Side-chain choices in a minibinder against a cupin domain protein

How can a small helical protein grip a surface where greasy side chains lie among charged and polar ones? That is the problem posed by this site on a cupin domain-containing protein from Actinomycetes, formed from strands and loops. Covering nonpolar groups is generally favorable, but polar groups that lose their water need new partners. Nothing here is measured: every structure and outcome is computed.

Target sequence: MQITRSTLTTVKGPRDWFTGDVWIDAVAAAPPPSRVSANLVHFTPGARTHWHRHPLSQTVFVTEGVGLCQRRGGPVEVIRPGDRVLFEADEEHWHGAAPDRLMVHLAINEGDADHDVVHWLSPVTDEEYAAAPATS

Starting binder, 72 residues: SEEEEEEEIYEALKALERRISRKALKRMVEDIAEYFGRTASPAFLRAALRFAKRQGLEEEARELEEALRRRR

Predicted complex (target, then binder):
């Protein structure tokens, strides 16, 4: 049993992976042979991931605010606290905060046998982002 | 350092003044004060406190001060 108390640090999400300002707190990094990790991700209003995909899957559980997500070829969907999204293997997608609301979610990621977790793609353009439905 | 983190977060919050409405800024600070007091880093809370004061959000600033006191 390992207890990690509330930490004093958060890490800014790099610009190679995010548009806008995002702050990441590690929640879990399971020791080998496990390949599970979890992060609490704080999106400022308008901030979002780039398009990306996972060789296995990602689960996003919304804890605060109002978020948005989209799979490639699908509509932008609104997500709210308590909602859970499963992004399937190789499904290109993005997620982030609504334009006028902060959003926080837990992200649970699974690494494959080669320890690959994520493949980052292009930024989500302002035009793609603006296609979101009203979130009021 | 914690000081560098705080300043970076504060500048990010300030930048939103040109991008979102005052109502949305207030709501963001309320969200931080209500939900982040136990889980956010002290640097994040200090940056939010400075931002709340800049916005004249006195009640939210008091809540953030209290959250910081509980962390020490």
């Amino acid at each position: 049993m390992q207890i990690t108390r509330s930490t004093l640090t958060t890490v800014k999400g790099p610009r190679d992976w995010f548009t806008g300002d995002v702050w990441i707190d590690a929640v879990a990094a399971a020791p080998p042979p496990s390949r599970v990790s979890a992060n609490l991700v704080h999106f400022t209003p308008g901030a979002r991931t780039h398009w990306h995909r996972h060789p296995l899957s990602q689960t996003v559980f919304v804890t605060e605010g109002v978020g948005l997500c989209q799979r490639r070829g699908g509509p932008v969907e609104v997500i709210r606290p308590g909602d859970r999204v499963l992004f399937e293997a190789d499904e290109e997608h993005w997620h982030g905060a609504a334009p006028d609301r902060l959003m926080v979610h837990l992200a649970i990621n699974e690494g494959d046998a080669d320890h690959d977790v994520v493949h980052w793609l292009s930024p989500v353009t302002d035009e793609e982002y603006a296609a979101a439905p009203a979130t009021s | 350092s914690e000081e560098e983190e705080e300043e970076e977060i504060y500048e990010a919050l300030k930048a939103l003044e040109r991008r979102i409405s005052r109502k949305a800024l207030k709501r963001m600070v309320e969200d931080i004060a209500e939900y982040f007091g136990r889980t956010a880093s002290p640097a994040f809370l200090r940056a939010a406190l400075r931002f709340a004061k800049r916005q004249g959000l006195e009640e939210e600033a008091r809540e953030l001060e209290e959250a910081l006191r509980r962390r020490r």

Each variant is made from, and compared with, the running best, initially the starting binder. All replacements are in the binder.

True or false: I9E, M28H and F36Y together weaken predicted binding.

Prediction: True, binding becomes weaker, and the variant cannot be placed reliably. Binder Ile9 in helix 1 originally touches target Trp23, Met28 in helix 2 touches target Pro45, and loop residue Phe36 meets target His42, Leu102 and Val104. Each replacement adds polarity to a packing contact, a plausible cost, but their effects cannot be separated.

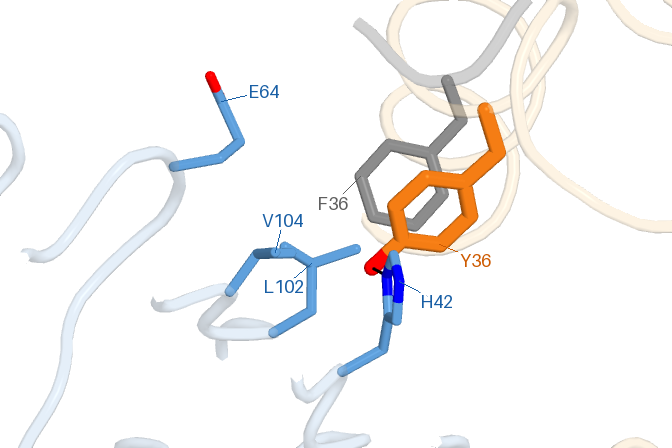
F36Y near target His42, Glu64, Leu102 and Val104, with the old side chain gray, the new one orange and target residues blue. Dashes in these pictures mark polar contacts in a single prediction; a bond that most other predictions lack is treated as absent in the text.

Explain what L16M, R19K and F44K together do to predicted binding.

Prediction: They impair it greatly, leaving the binding geometry uncertain. In the starting binder, Leu16 of helix 1 rests against target Thr44, nearby Arg19 has no lasting contact, and Phe44 of helix 3 lies against target Trp23. Trading an aromatic ring for charged lysine is a likely contributor, though it is not tested alone.

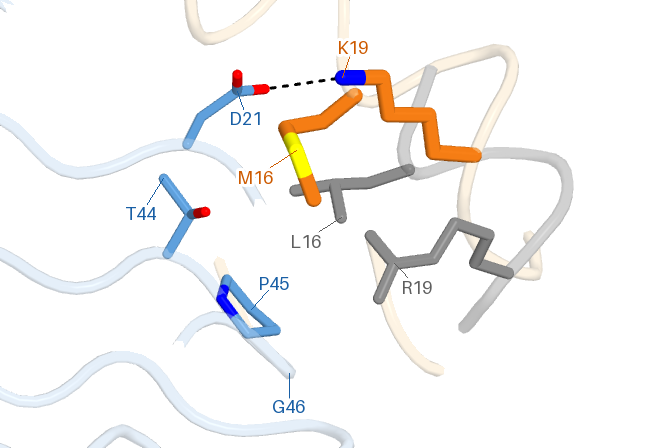
L16M and R19K near target Asp21, Thr44, Pro45 and Gly46.

Is the I20S version predicted to bind better than the running best?

Prediction: No, it is a far poorer binder, with no dependable placement. Binder Ile20, in the loop after helix 1, covers target Pro45. Small, polar serine probably cannot supply the nonpolar surface that suits a proline ring.

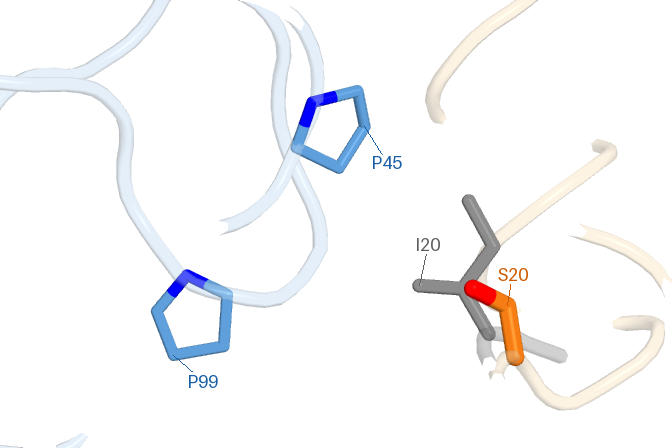
I20S near target Pro45 and Pro99.

Is predicted binding diminished in the A12N variant?

Prediction: Yes, it is diminished. Binder Ala12 in helix 1 sits against target Asp21. Asparagine might in principle hydrogen-bond there, but no convincing complex emerges, suggesting that the larger side chain fits poorly.

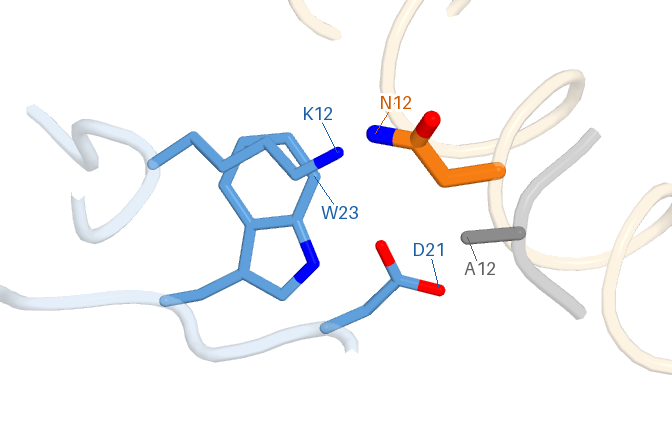
A12N near target Lys12, Asp21 and Trp23.

True or false: S41A weakens predicted binding.

Prediction: False, binding becomes much stronger. Binder Ser41, in the loop before helix 3, touches target Thr10, whereas alanine reaches both Thr9 and Thr10. Removing the hydroxyl may allow a closer fit without the cost of stripping water from it. This variant becomes the running best.

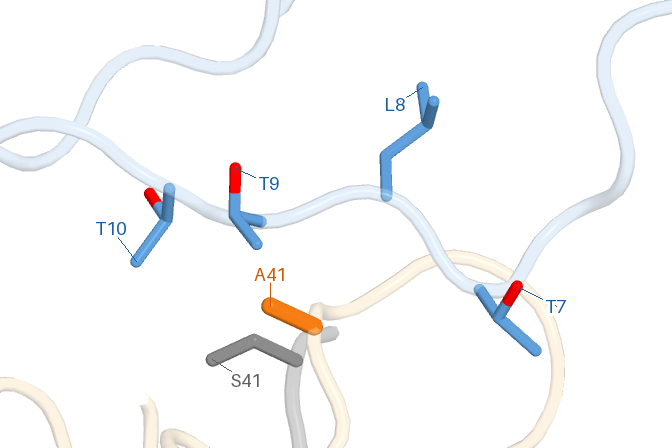
S41A near target Thr7, Leu8, Thr9 and Thr10.

Explain what A12S does to predicted binding.

Prediction: It leaves binding essentially unchanged. Binder Ala12 now touches target Asp21 and Trp23; serine keeps both contacts and adds a hydrogen bond to Asp21. That bond may only repay the hydroxyl's lost bonds to water. Alanine stays.

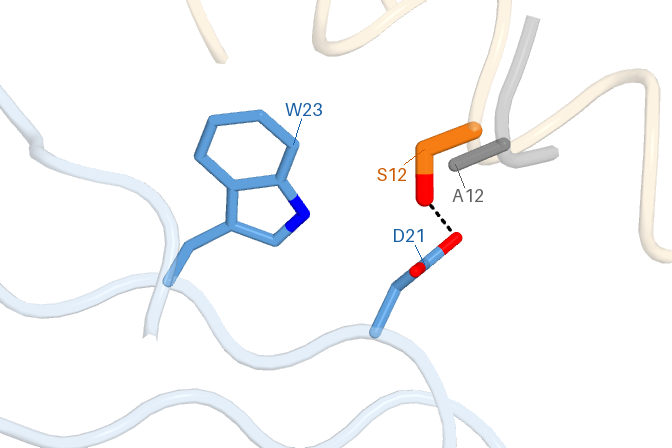
A12S near target Asp21 and Trp23.

Is the A12V version predicted to bind better than the running best?

Prediction: No, it is much poorer. Valine still touches target Asp21 and Trp23, but binder Glu8 loses its contact with target Lys12, and binder Arg71 loses its hydrogen bond to the backbone of target Ser6. The branched side chain may nudge the binder out of position. Together, the asparagine, serine and valine results suggest little spare room here.

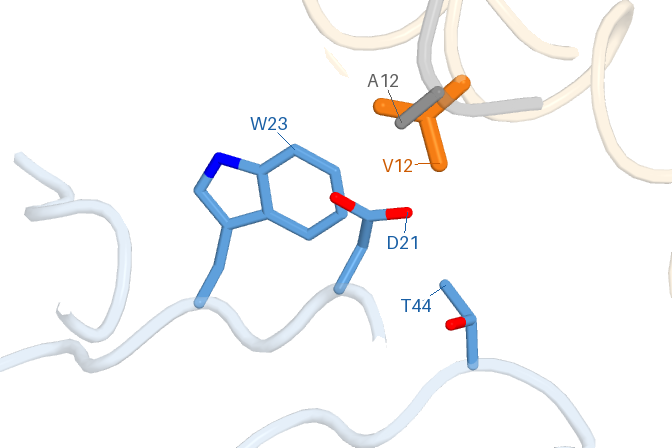
A12V near target Asp21, Trp23 and Thr44.

Is predicted binding diminished in the variant combining I9E, A24T and R71P?

Prediction: Yes, sharply, and its position on the target is unresolved. Beforehand, binder Ile9 touches target Trp23, Ala24 in helix 2 touches target Asp100, and Arg71 in helix 4 bonds to the target's Ser6 backbone. Glutamate puts charge beside an aromatic ring, threonine adds bulk, and proline lacks arginine's hydrogen-bond donors. Any of these could contribute.

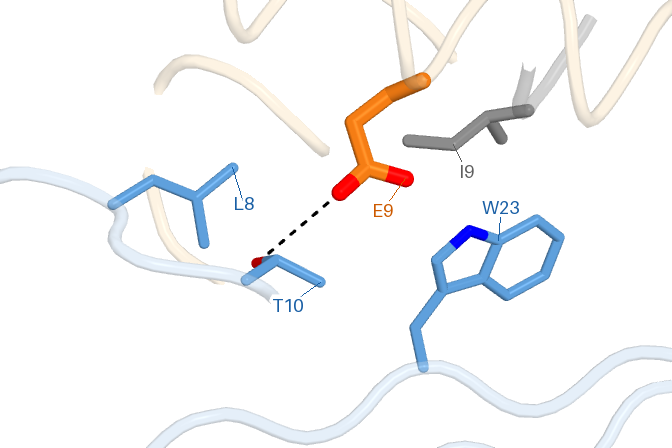
I9E near target Leu8, Thr10 and Trp23.

True or false: I9V, D31E and I32M together weaken predicted binding.

Prediction: True, it weakens. Binder Val9 retains the contact with target Trp23. In helix 2, Glu31 keeps aspartate's salt bridge to target Arg101 but loses its contact with target Leu102, while Met32 only grazes that leucine, which Ile32 meets fully. Thinner coverage of Leu102 may explain the decline, although no replacement is isolated.

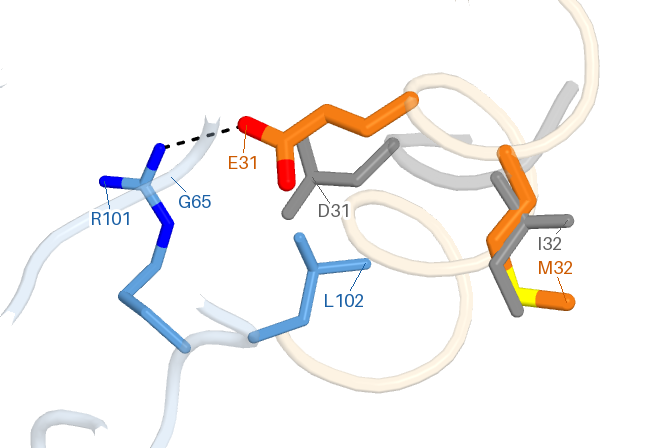
D31E and I32M near target Gly65, Arg101 and Leu102.

Explain what A15S, L25I and P42E together do to predicted binding.

Prediction: They impair it. Binder Ser15 in helix 1 gains a faint contact with target Asp21, and position 25 in helix 2 has no steady contact with either side chain. At the start of helix 3, Glu42 loses proline's light touch on target Leu8. These small differences do not clearly explain the result; effects on the binder's own fold are possible.

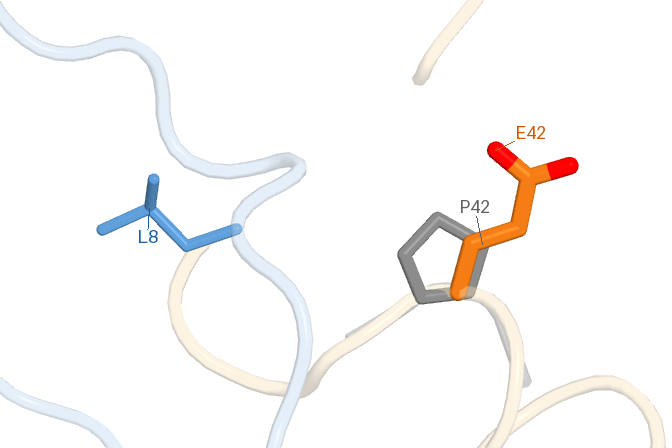
P42E near target Leu8.

Is the version with R18A, I20S and M28H predicted to bind better than the running best?

Prediction: No, it is far poorer and has no trustworthy docked arrangement. Binder Arg18 in helix 1 makes no persistent target contact, but Ile20 and Met28 both cover target Pro45. Making both more polar probably undermines that patch. I20S is already damaging alone in the starting binder, so the other replacements' roles remain unclear.

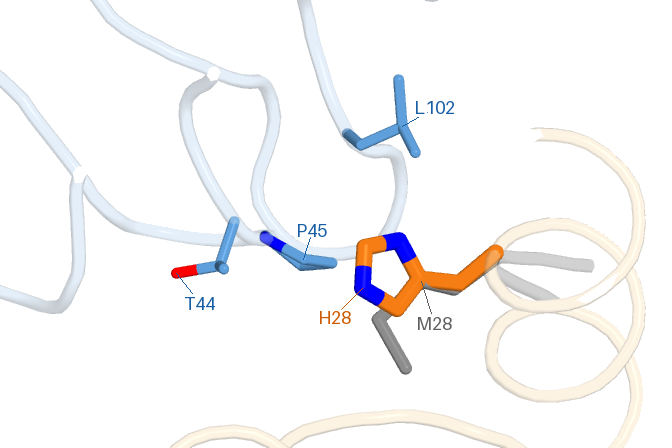
M28H near target Thr44, Pro45 and Leu102.

Is predicted binding diminished in the variant combining A15G, D31E and E34R?

Prediction: No, it is enhanced. Binder positions 15 and 34, in helices 1 and 2, lack steady target contacts before and after. Glu31 keeps the salt bridge to target Arg101 while giving up the Leu102 contact, and binder Ile20 takes over from Ala24 in touching target Asp100. The contacts offer no clear explanation, and D31E also appears in an earlier, poorer variant, so no single replacement earns the credit. All three enter the running best.

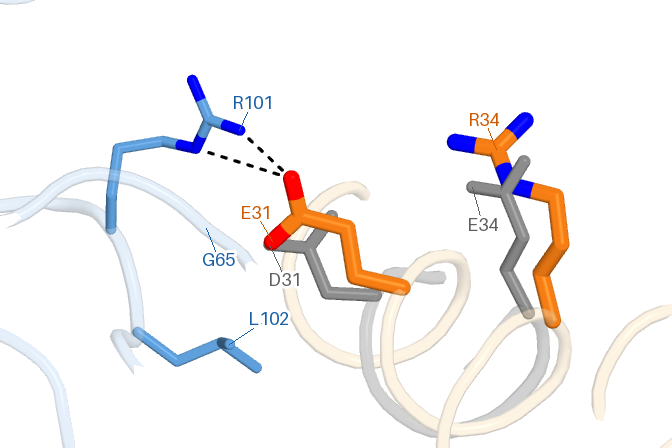
D31E and E34R near target Gly65, Arg101 and Leu102.

True or false: P42L weakens predicted binding.

Prediction: True, it becomes much weaker, with no reliable bound structure. Binder Pro42 only brushes target Leu8, so the contact alone hardly explains the loss. Proline's rigid ring may shape the start of helix 3 in a way leucine cannot, which would also fit the decline of the variant containing P42E.

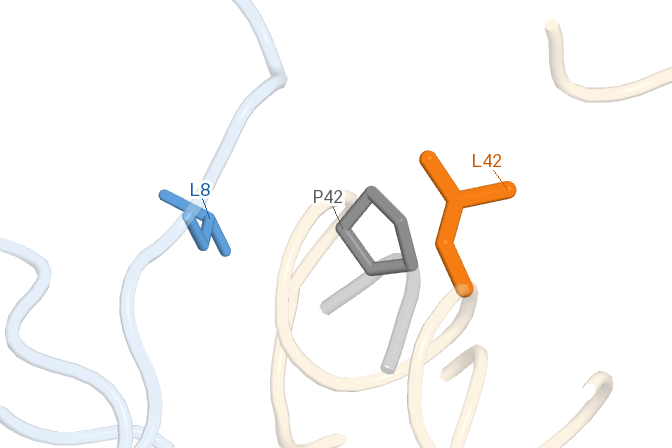
P42L near target Leu8, with the variant laid onto the earlier design's pose.

Explain what Y35L does to predicted binding.

Prediction: It impairs binding. Binder Tyr35 in helix 2 lies against target Glu64. Leucine retains that contact, and binder Glu31 now touches Glu64 too. Tyrosine's broad ring and polar tip may suit this acidic neighbor better, and bringing two glutamates together could add a penalty.

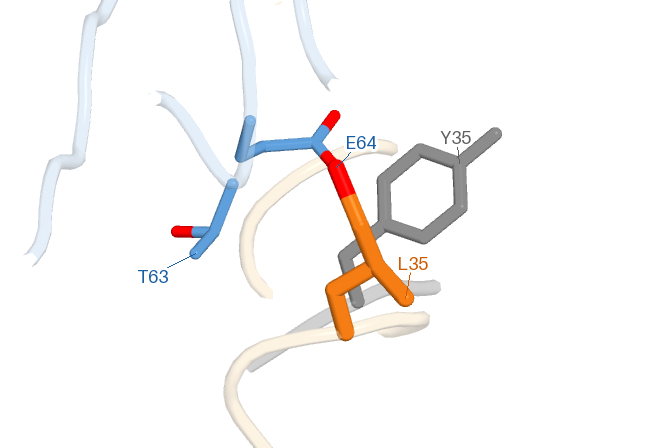
Y35L near target Thr63 and Glu64.

Is the L16Q version predicted to bind better than the running best?

Prediction: Yes, it is the better binder. Binder Leu16 at this stage touches target Pro45. Glutamine preserves that contact and adds a hydrogen bond to the proline's backbone. Its amide probably satisfies a carbonyl oxygen that leucine cannot, while its carbon atoms still provide packing. L16Q joins the running best.

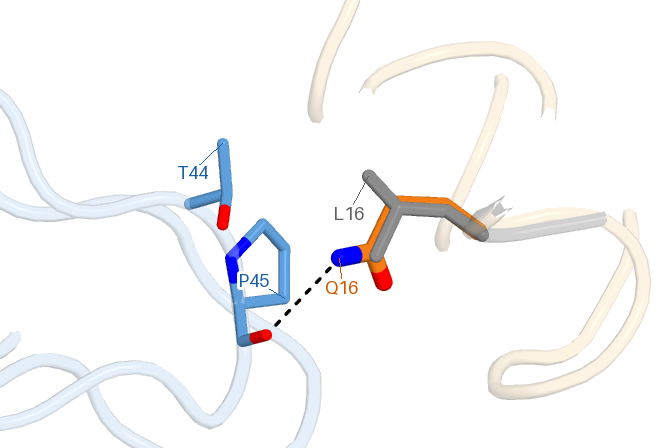
L16Q near target Thr44 and Pro45.

Is predicted binding diminished in the A41P variant?

Prediction: Yes, greatly. Binder Ala41 touches target Thr9 and Thr10; proline keeps Thr10 but exchanges Thr9 for target Asp25, and binder Phe44 gains a contact with target His42. A second proline directly before Pro42 may distort the loop. Like serine, it lacks alanine's contact with Thr9.

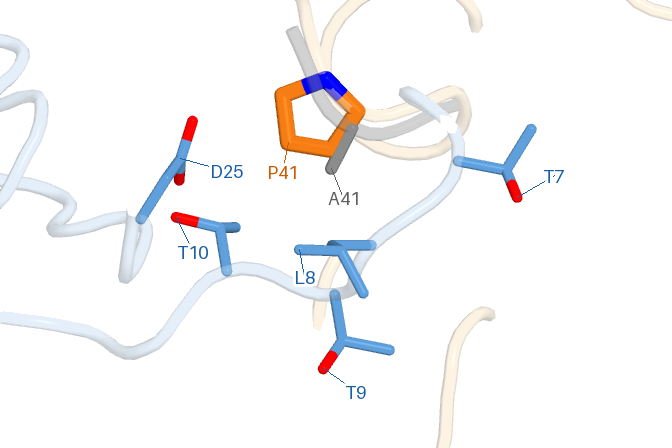
A41P near target Thr7, Leu8, Thr9, Thr10 and Asp25.

True or false: R27E weakens predicted binding.

Prediction: True, it becomes weaker. Binder Arg27 in helix 2 lies against target Arg101 despite their like charges. Glutamate keeps the contact and forms a salt bridge, so simple charge pairing does not explain the outcome. Arginines can stack their flat ends, and binder Glu31 already offers Arg101 an acidic partner, which may make another unhelpful.

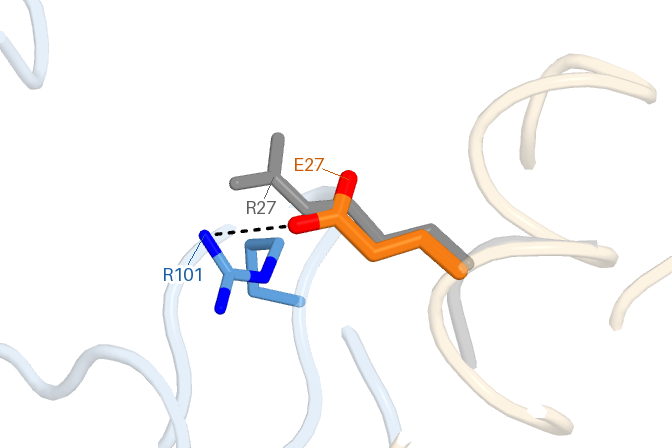
R27E near target Arg101.

Explain what Q16E, R19M and F44V together do to predicted binding.

Prediction: They impair it severely, and no credible complex is found. In the running best, binder Gln16 hydrogen-bonds to the backbone of target Pro45, Arg19 bonds to the backbone of target Pro45 and Pro99, and Phe44 meets target Trp23. Glutamate and methionine side chains cannot ordinarily donate such bonds, and valine offers less surface than phenylalanine. All three losses may matter.

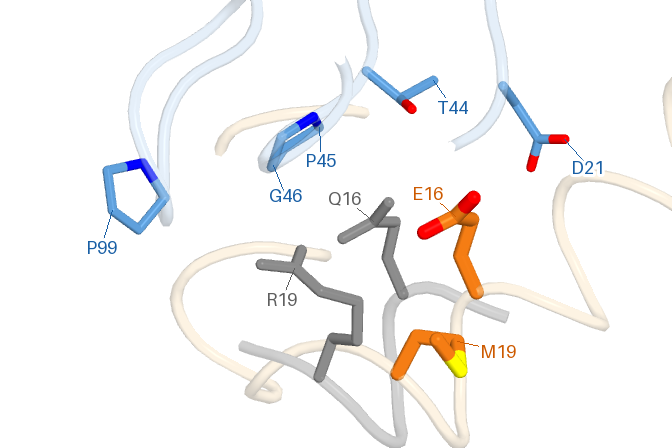
Q16E and R19M near target Asp21, Thr44, Pro45, Gly46 and Pro99.

The best design overall carries A15G, L16Q, D31E, E34R and S41A. Its modelled interface is confident, and it is predicted to bind far better than the starting binder.

Final binder: SEEEEEEEIYEALKGQERRISRKALKRMVEEIARYFGRTAAPAFLRAALRFAKRQGLEEEARELEEALRRRR

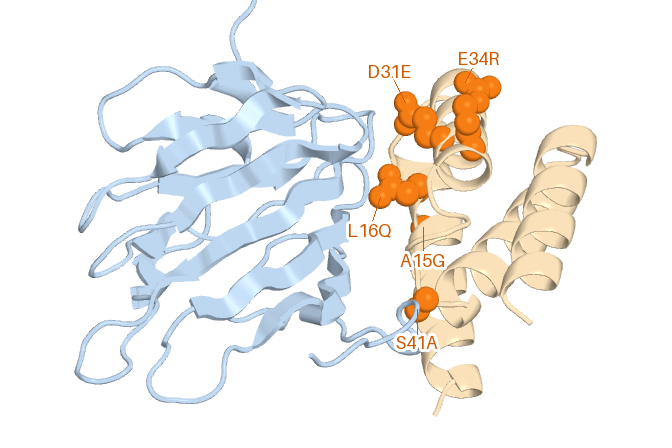
The final complex, with the target pale blue, the binder pale orange and side chains that differ from the start as orange spheres.

What does this target want from a binder? The predictions favor nonpolar coverage: binder Ile9 and Phe44 against target Trp23, Ile20 and Met28 against target Pro45, and Met28, Ile32 and Phe36 around target Leu102. Of these, only Ile20 is tested alone. They also favor hydrogen-bond donors facing the target's loop backbone, with Gln16 supported directly and Arg19 by its modelled contacts. Elsewhere in the binder, they prefer alanine or serine at 12, alanine at 41, proline at 42 and tyrosine at 35, with Arg27 and an acidic residue at 31 beside target Arg101.

The predictions discourage larger side chains at binder position 12, serine at 20, proline at 41, leucine at 35 or 42, and glutamate at 27. They also caution against judging a replacement by one new bond, since an added hydrogen bond or salt bridge can accompany better, unchanged or poorer predicted binding.